Target, Immunity protein 70 from Streptococcus: MTVGLKVDLYWYSIGTGDFLHSFFSTICVRLENNVWGSRFPILMNELYSGKLEPHQLEEALRELETIQKELERINPNQVVWDNEDRSKMPPWGDNISPDIKALSDYFVTSSGKNLISVIKRALLDAIDEQVELEIKNL

Starting design, a 78-residue minibinder: SALLEKKGLKERDDDNSPLAKAFKEYHEMADELFPGDAEMLEALEEIAHFLIHNGRGSREEVGEKALEVLEEVAKENQ

Computed backbone of the complex, before any changes:
Amino acid sequence: MTVGLKVDLYWYSIGTGDFLHSFFSTICVRLENNVWGSRFPILMNELYSGKLEPHQLEEALRELETIQKELERINPNQVVWDNEDRSKMPPWGDNISPDIKALSDYFVTSSGKNLISVIKRALLDAIDEQVELEIKNL
Amino acid sequence: SALLEKKGLKERDDDNSPLAKAFKEYHEMADELFPGDAEMLEALEEIAHFLIHNGRGSREEVGEKALEVLEEVAKENQ
Repeated sequence: MTVGLKVDLYWYSIGTGDFLHSFFSTICVRLENNVWGSRFPILMNELYSGKLEPHQLEEALRELETIQKELERINPNQVVWDNEDRSKMPPWGDNISPDIKALSDYFVTSSGKNLISVIKRALLDAIDEQVELEIKNL
Repeated sequence: SALLEKKGLKERDDDNSPLAKAFKEYHEMADELFPGDAEMLEALEEIAHFLIHNGRGSREEVGEKALEVLEEVAKENQ
């Protein structure tokens, strides 16, 4: 239901599981040519399965930075809600605020924060503390 | 939030953008108005995401709308 990231005792709010899945669906379709985990296996497979161990964190950060850079060049109307059923639409519709210039800015957490920035913050914090980073239901 | 405190977790709060500030206020007020009401708080979470992504108006207008919606929900549930 409600999903977030956990680093030690700190929580980073994301939103619904479907929303988080849409971020990974978009990466899969637009950046991985619809082959899940083919370019970004640490994020797409390891993190999305539940957690990253300390030794995986720096590569996950490199994957995320590449994702951010490439999504910056893609129109936000290219969002994919569900890679397994391309007919599905976001529950809020397909109208996109003119303030959102790129696909990298499309995903915003329920706390009003850029999703990529939130994940990057959590990765950096986990690296600094040398602890695991988890995706968890609240 | 009350759920985070129950689980021994602390929310990381390091974004001062207008949208993040508005939704921080939204969630704090929701926790105050509906303490421990998991069903209501989950619905308000989904409403927050709807408002953020619906594409109506500027980010400032979205933040203002969120607080109006929460006020309306509180009125209907008192």

The site has two main parts. A binder loop pairs with the target strand around Trp11, while the binder's first helix rests against target Leu138. The second and third helices meet the target loop from Val108 to Gly112, and the third also reaches an aromatic patch formed by target Phe19, Trp92 and Tyr106. All structures and effects on binding are computed, so they are plausible estimates rather than measurements.

## Trial 1

Two binder swaps come together: lysine 7 to leucine and phenylalanine 23 to tyrosine. Lys7, in the first helix, lies against target Leu138, and Phe23, in the second, against target Ser111. Predicted binding is much weaker. Leu7 only grazes Leu138, which also loses contact with binder Leu4, while Tyr23 covers target Ser111 and Gly112. Either swap could be responsible.

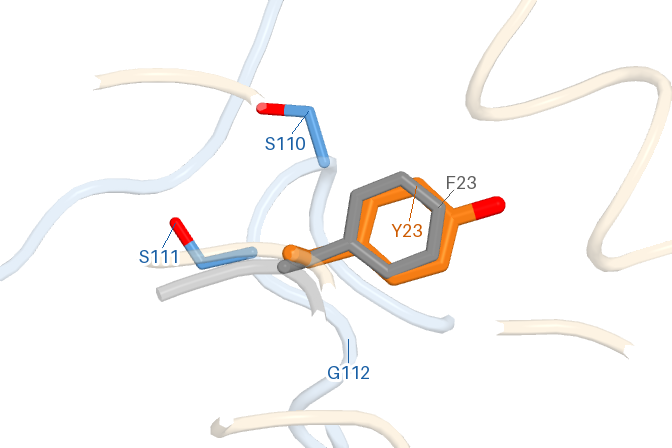
Phenylalanine 23 (gray) to tyrosine (orange), with target Ser110, Ser111 and Gly112 in blue. These views use one predicted model apiece and draw its polar contacts as dashes; the description keeps to bonds found in a majority of the models.

## Trial 2

The binder's loop residue aspartate 15, which rests against target Lys113, changes to leucine. The swap is predicted to be damaging. Leu15 hardly reaches the lysine, and a hydrocarbon is probably a poorer neighbor for that positive charge than a carboxylate.

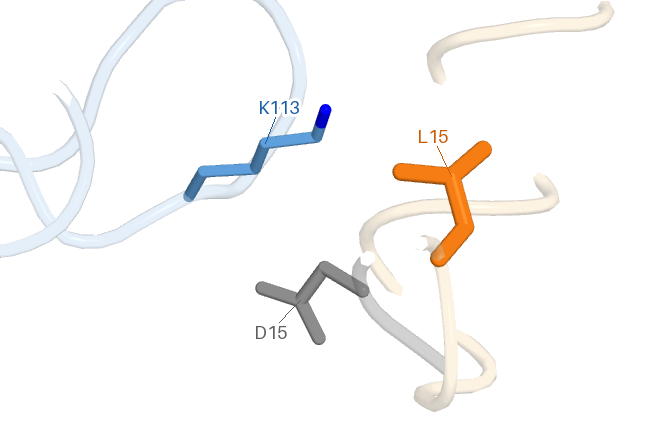
Aspartate 15 to leucine, beside target Lys113.

## Trial 3

In the binder's third helix, phenylalanine 50 leans on target Pro91 and Trp92. Changing it to arginine is predicted to be tolerated, but without a gain it is not kept. Arg50 still lies against Trp92 and hydrogen-bonds to the Pro91 backbone. Its flat guanidinium group may stand in for the ring.

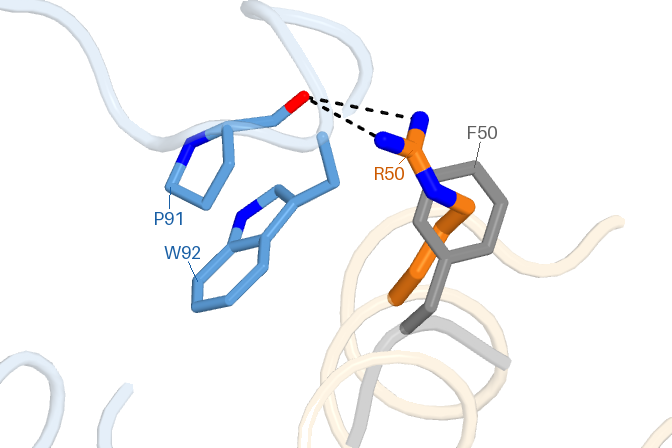
Phenylalanine 50 to arginine, with target Pro91 and Trp92.

## Trial 4

Isoleucine 52 to tyrosine alters a third-helix residue that touches target Val108 and Ser110. Predicted binding is weaker. Tyr52 reaches target Ile100 and bonds to the Asp105 backbone, but binder His49 loses its contacts with target Thr109 and Ser110. The larger ring seems to gain its partners at a neighbor's expense.

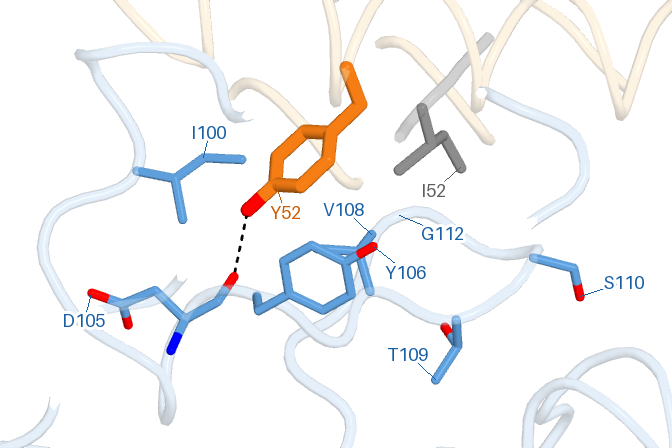
Isoleucine 52 to tyrosine, near target Ile100, Asp105, Val108 and Ser110.

## Trial 5

Leucine 3, in the binder's first helix and touching target Leu138, changes to tyrosine. Predicted binding is essentially unchanged, and the starting design remains the baseline. Tyr3 meets the same leucine, so the extra bulk appears to add little.

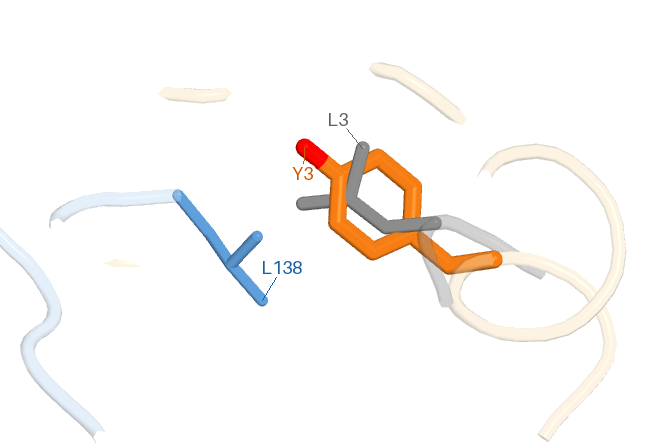
Leucine 3 to tyrosine, beside target Leu138.

## Trial 6

This trial combines histidine 27 to asparagine with histidine 53 to leucine. Binder His27 bonds to the backbone of target Ser110, while His53 sits in the aromatic patch and bonds to the backbones of target Tyr106 and Val108. The pair is predicted to destabilize the complex. Asn27 preserves its bond, but Leu53 loses both of its own and gains a main-chain bond to target Ser97. That points toward position 53 without isolating it.

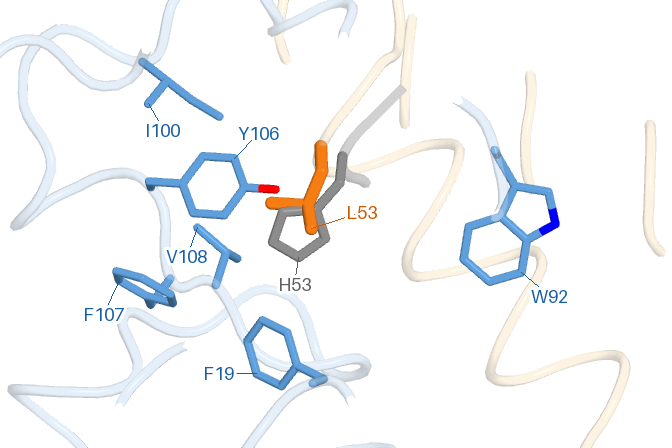
Histidine 53 to leucine, among target Phe19, Trp92, Tyr106 and Val108.

## Trial 7

Alanine 20 to leucine enlarges a second-helix residue that just brushes target Ser111, Gly112 and Lys113. Predicted binding is far weaker, and the binder can no longer be placed reliably. There is probably too little room against this loop for leucine.

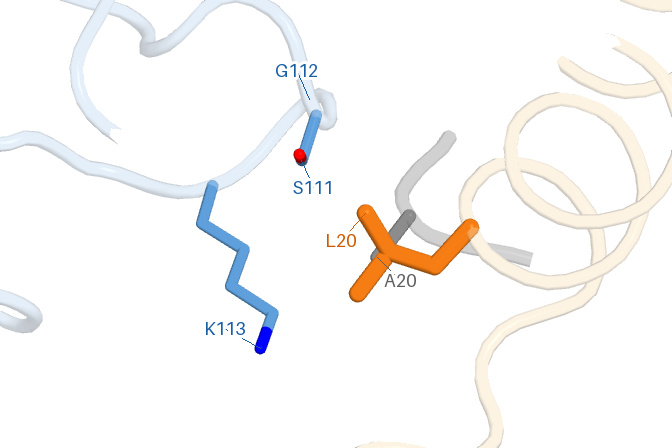
Alanine 20 to leucine, with target Ser111, Gly112 and Lys113.

## Trial 8

Glycine 57, in the loop after the binder's third helix, lightly contacts target Ser97. Changing it to leucine is predicted to be severely damaging. No dependable bound arrangement emerges, perhaps because the loop needs backbone angles that glycine adopts most easily.

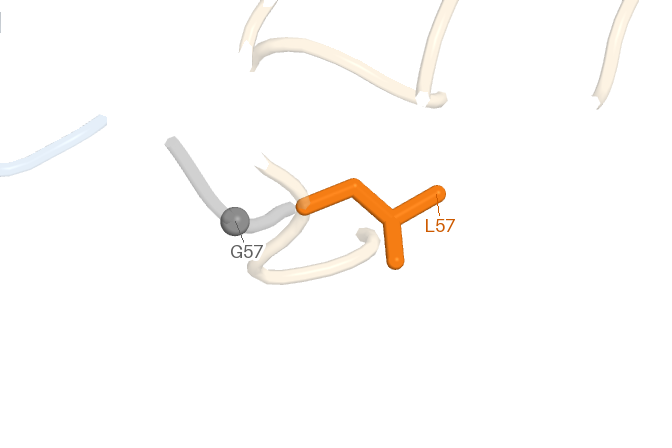
Glycine 57 to leucine, with no target residue near enough to draw.

## Trial 9

Phenylalanine 23 to glutamine replaces the binder ring that rests on target Ser111. This is predicted to destabilize the complex greatly, leaving the binder's placement uncertain. A flexible amide presumably cannot supply the ring's broad nonpolar surface, whether for the target loop or for the binder's own fold.

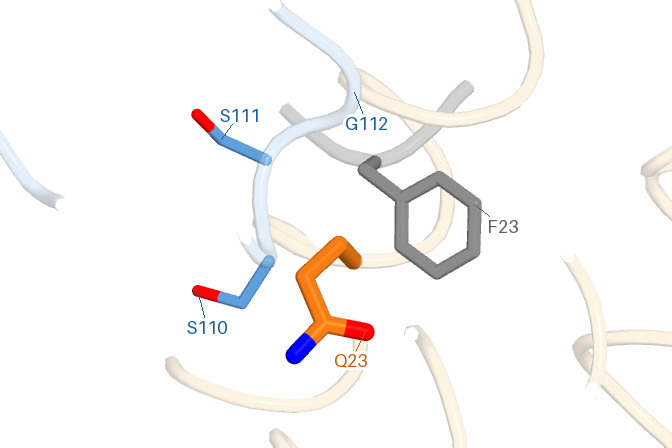
Phenylalanine 23 to glutamine, with target Ser110, Ser111 and Gly112.

## Trial 10

The swaps are aspartate 31 to glutamate and glycine 55 to alanine. Binder Asp31, in the second helix, has no lasting target contact, while the backbone of loop residue Gly55 bonds to target Asn95. Predicted binding is stronger, and both swaps enter the baseline. Glu31 also finds no steady partner, and Ala55 merely brushes target Ser97. The contacts do not explain the gain, and neither swap can be credited alone.

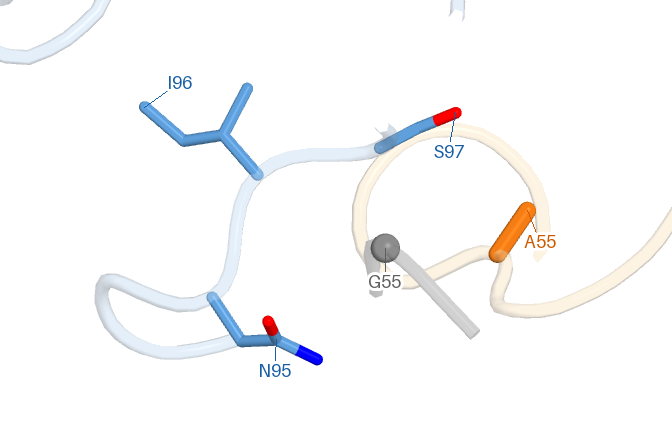
Glycine 55 to alanine, near target Asn95, Ile96 and Ser97.

## Trial 11

Lysine 7 to phenylalanine returns to the binder residue lying along target Leu138. The swap is predicted to be highly damaging. Phe7 keeps that contact, but binder Leu4 loses its own with Leu138, as in trial 1. A hydrophobic replacement may shift how the first helix sits.

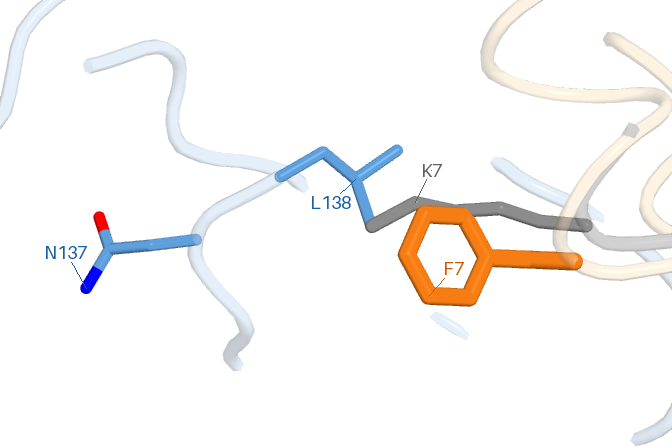
Lysine 7 to phenylalanine, with target Asn137 and Leu138.

## Trial 12

Arginine 12 to phenylalanine is paired with histidine 53 to phenylalanine. Binder Arg12, in the strand-pairing loop, lies against target Tyr10 and Tyr12 and forms a salt bridge with Asp125, close to the like charge of Arg121. Binder His53 bonds to the target backbone at Tyr106 and Val108. Predicted binding is weaker. Phe12 retains the tyrosine contacts and main-chain bonds but has no salt bridge, and Phe53 loses both hydrogen bonds. Either polar loss could account for the result.

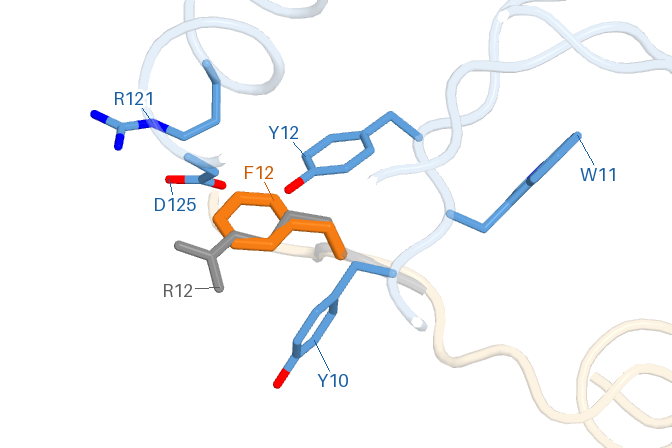
Arginine 12 to phenylalanine, among target Tyr10, Trp11, Tyr12, Arg121 and Asp125.

## Trial 13

Leucine 3 to tyrosine, at the contact with target Leu138, is repeated on the baseline carrying Glu31 and Ala55. Here it is predicted to be damaging. Tyr3 still touches Leu138, so the contacts offer no explanation. A swap that is neutral in one design need not be neutral in another.

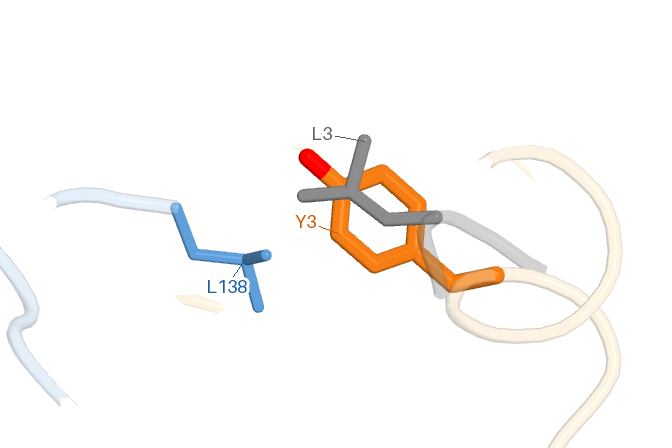
Leucine 3 to tyrosine, next to target Leu138.

## Trial 14

The binder's loop residue arginine 56, which lies against target Asn95, changes to glycine. Predicted binding weakens. Gly56 makes no lasting contact, and both the lost packing and a more flexible loop may contribute.

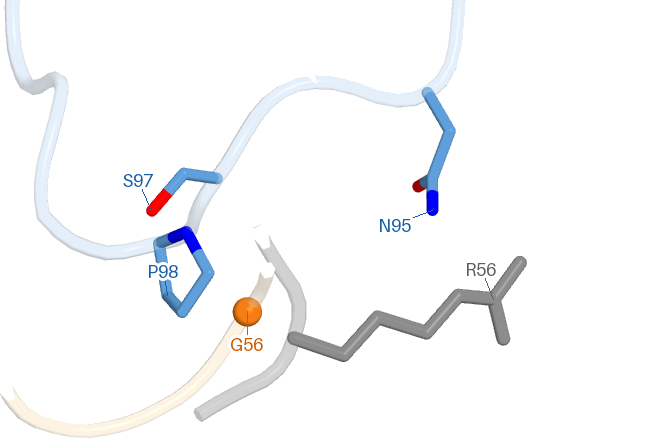
Arginine 56 to glycine, with target Asn95, Ser97 and Pro98.

## Trial 15

Histidine 53 to leucine now comes alone, replacing the binder ring that bonds to target Tyr106 and Val108. It is predicted to destabilize the complex. Leu53 touches target Trp92 and Tyr106 and makes a main-chain bond to Ser97, but both original bonds disappear. As with phenylalanine, nonpolar packing seems unable to replace a ring that also satisfies backbone polar groups.

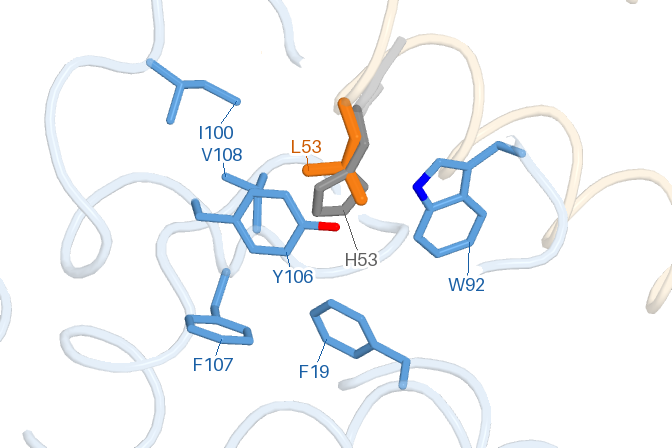
Histidine 53 to leucine, with target Phe19, Trp92, Tyr106 and Val108.

## Trial 16

Histidine 49 to glutamine alters a third-helix residue that touches target Phe19, Thr109 and Ser110 and bonds to the Val108 backbone. The swap is predicted to be advantageous and joins the baseline. Gln49 keeps the Val108 bond, adds bonds to the target backbone at Ile14 and Thr16, and nestles against Phe19, Trp92 and Ser110. Its flexible amide both donates and accepts hydrogen bonds, which likely helps it bridge two stretches of the target.

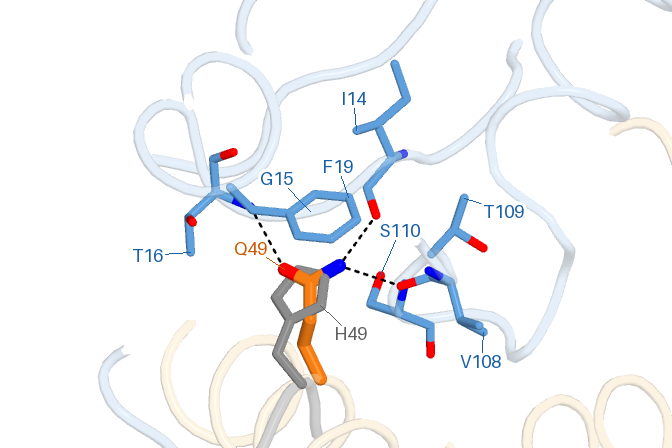
Histidine 49 to glutamine, among target Ile14, Thr16, Phe19, Val108 and Ser110.

## Trial 17

Phenylalanine 50 to isoleucine replaces the binder ring against target Pro91 and Trp92. Predicted binding is weaker. Ile50 touches the same two residues, so the difference may lie in shape: a branched chain lacks the flat face that phenylalanine and arginine can offer a tryptophan.

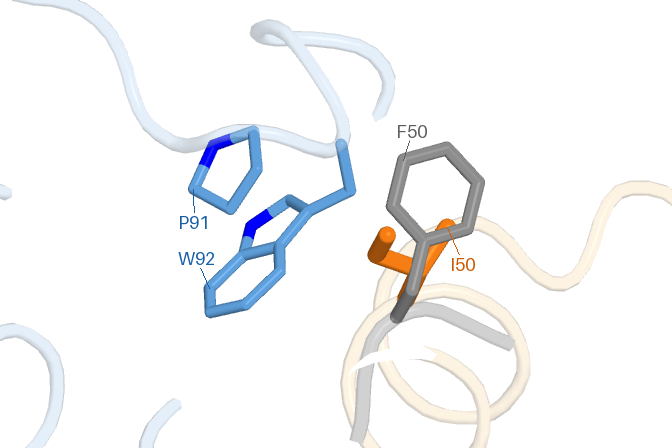
Phenylalanine 50 to isoleucine, beside target Pro91 and Trp92.

## Trial 18

Glutamate 45, which hydrogen-bonds from the binder's third helix to target Ser110, changes to alanine. This is predicted to stabilize the complex and is carried forward. Ala45 scarcely meets Ser110, while binder Glu42 gains a bond to the backbone of target Thr2. A small, helix-favoring residue may let the helix settle, and may avoid the cost of stripping water from a carboxylate.

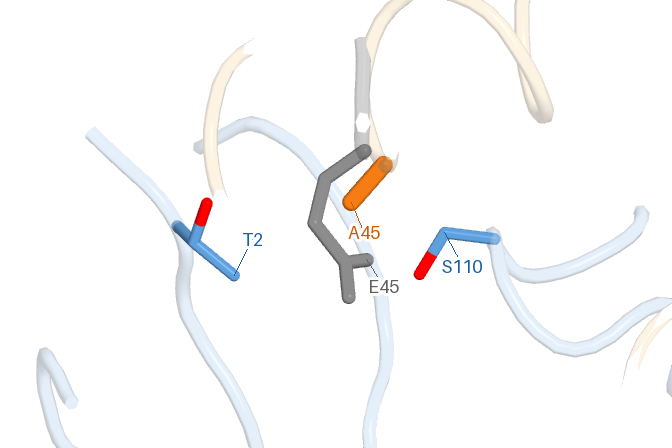
Glutamate 45 to alanine, with target Thr2 and Ser110.

## Trial 19

Phenylalanine 50 to lysine comes with alanine 55 to glycine. Binder Phe50 rests on target Pro91 and Trp92, and Ala55 skims target Asn95, Ile96 and Ser97. Predicted binding is much weaker. Lys50 keeps only Trp92, Gly55 skims the same residues, and binder Glu42 loses its bond to target Thr2. The missing ring, a looser loop or both could be responsible.

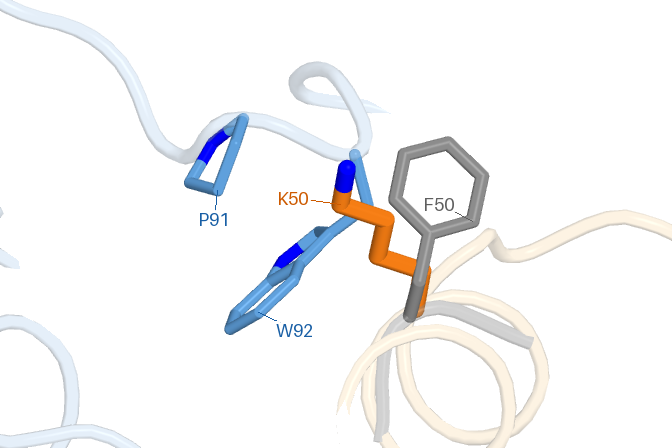
Phenylalanine 50 to lysine, near target Pro91 and Trp92.

## The resulting design

The best design is the baseline from trial 18, carrying Glu31, Ala45, Gln49 and Ala55. Its predicted binding is far stronger than that of the starting design, and its interface is modelled with confidence.

Final sequence: SALLEKKGLKERDDDNSPLAKAFKEYHEMAEELFPGDAEMLEALAEIAQFLIHNARGSREEVGEKALEVLEEVAKENQ

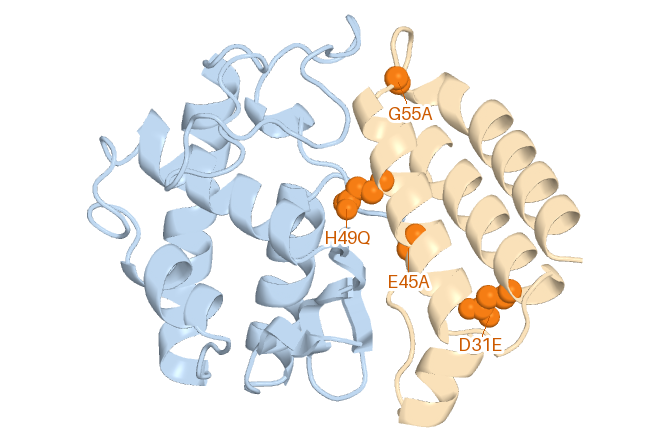
The whole final complex, with the target pale blue, the binder pale orange and side chains that differ from the start as orange spheres.

The predictions favor a third helix that packs against the target's aromatic patch while hydrogen-bonding to the nearby backbone. On the binder, that means glutamine at 49, histidine rather than a purely nonpolar residue at 53, and a flat side chain at 50, where phenylalanine and arginine fare alike. Alanine is preferred to glutamate at 45, and isoleucine to tyrosine at 52.

Along the target strand, the modelled interface rests on main-chain pairing by binder Lys10 and Arg12 and on complementary charges. Binder Arg12, Asp13 and Asp14 pair with target Asp125, Lys113 and Arg121, respectively, and binder Asp15 also lies against Lys113. Against the target loop at Ser111, the predictions favor a small residue at binder position 20 and phenylalanine at 23. They also favor keeping binder Arg56 and Gly57, along with Glu31 and Ala55 as a pair.

The swaps to avoid, by these predictions, add bulk at binder positions 20 or 57, remove the ring at 23, or put hydrophobic residues in place of Lys7, Asp15 or His53.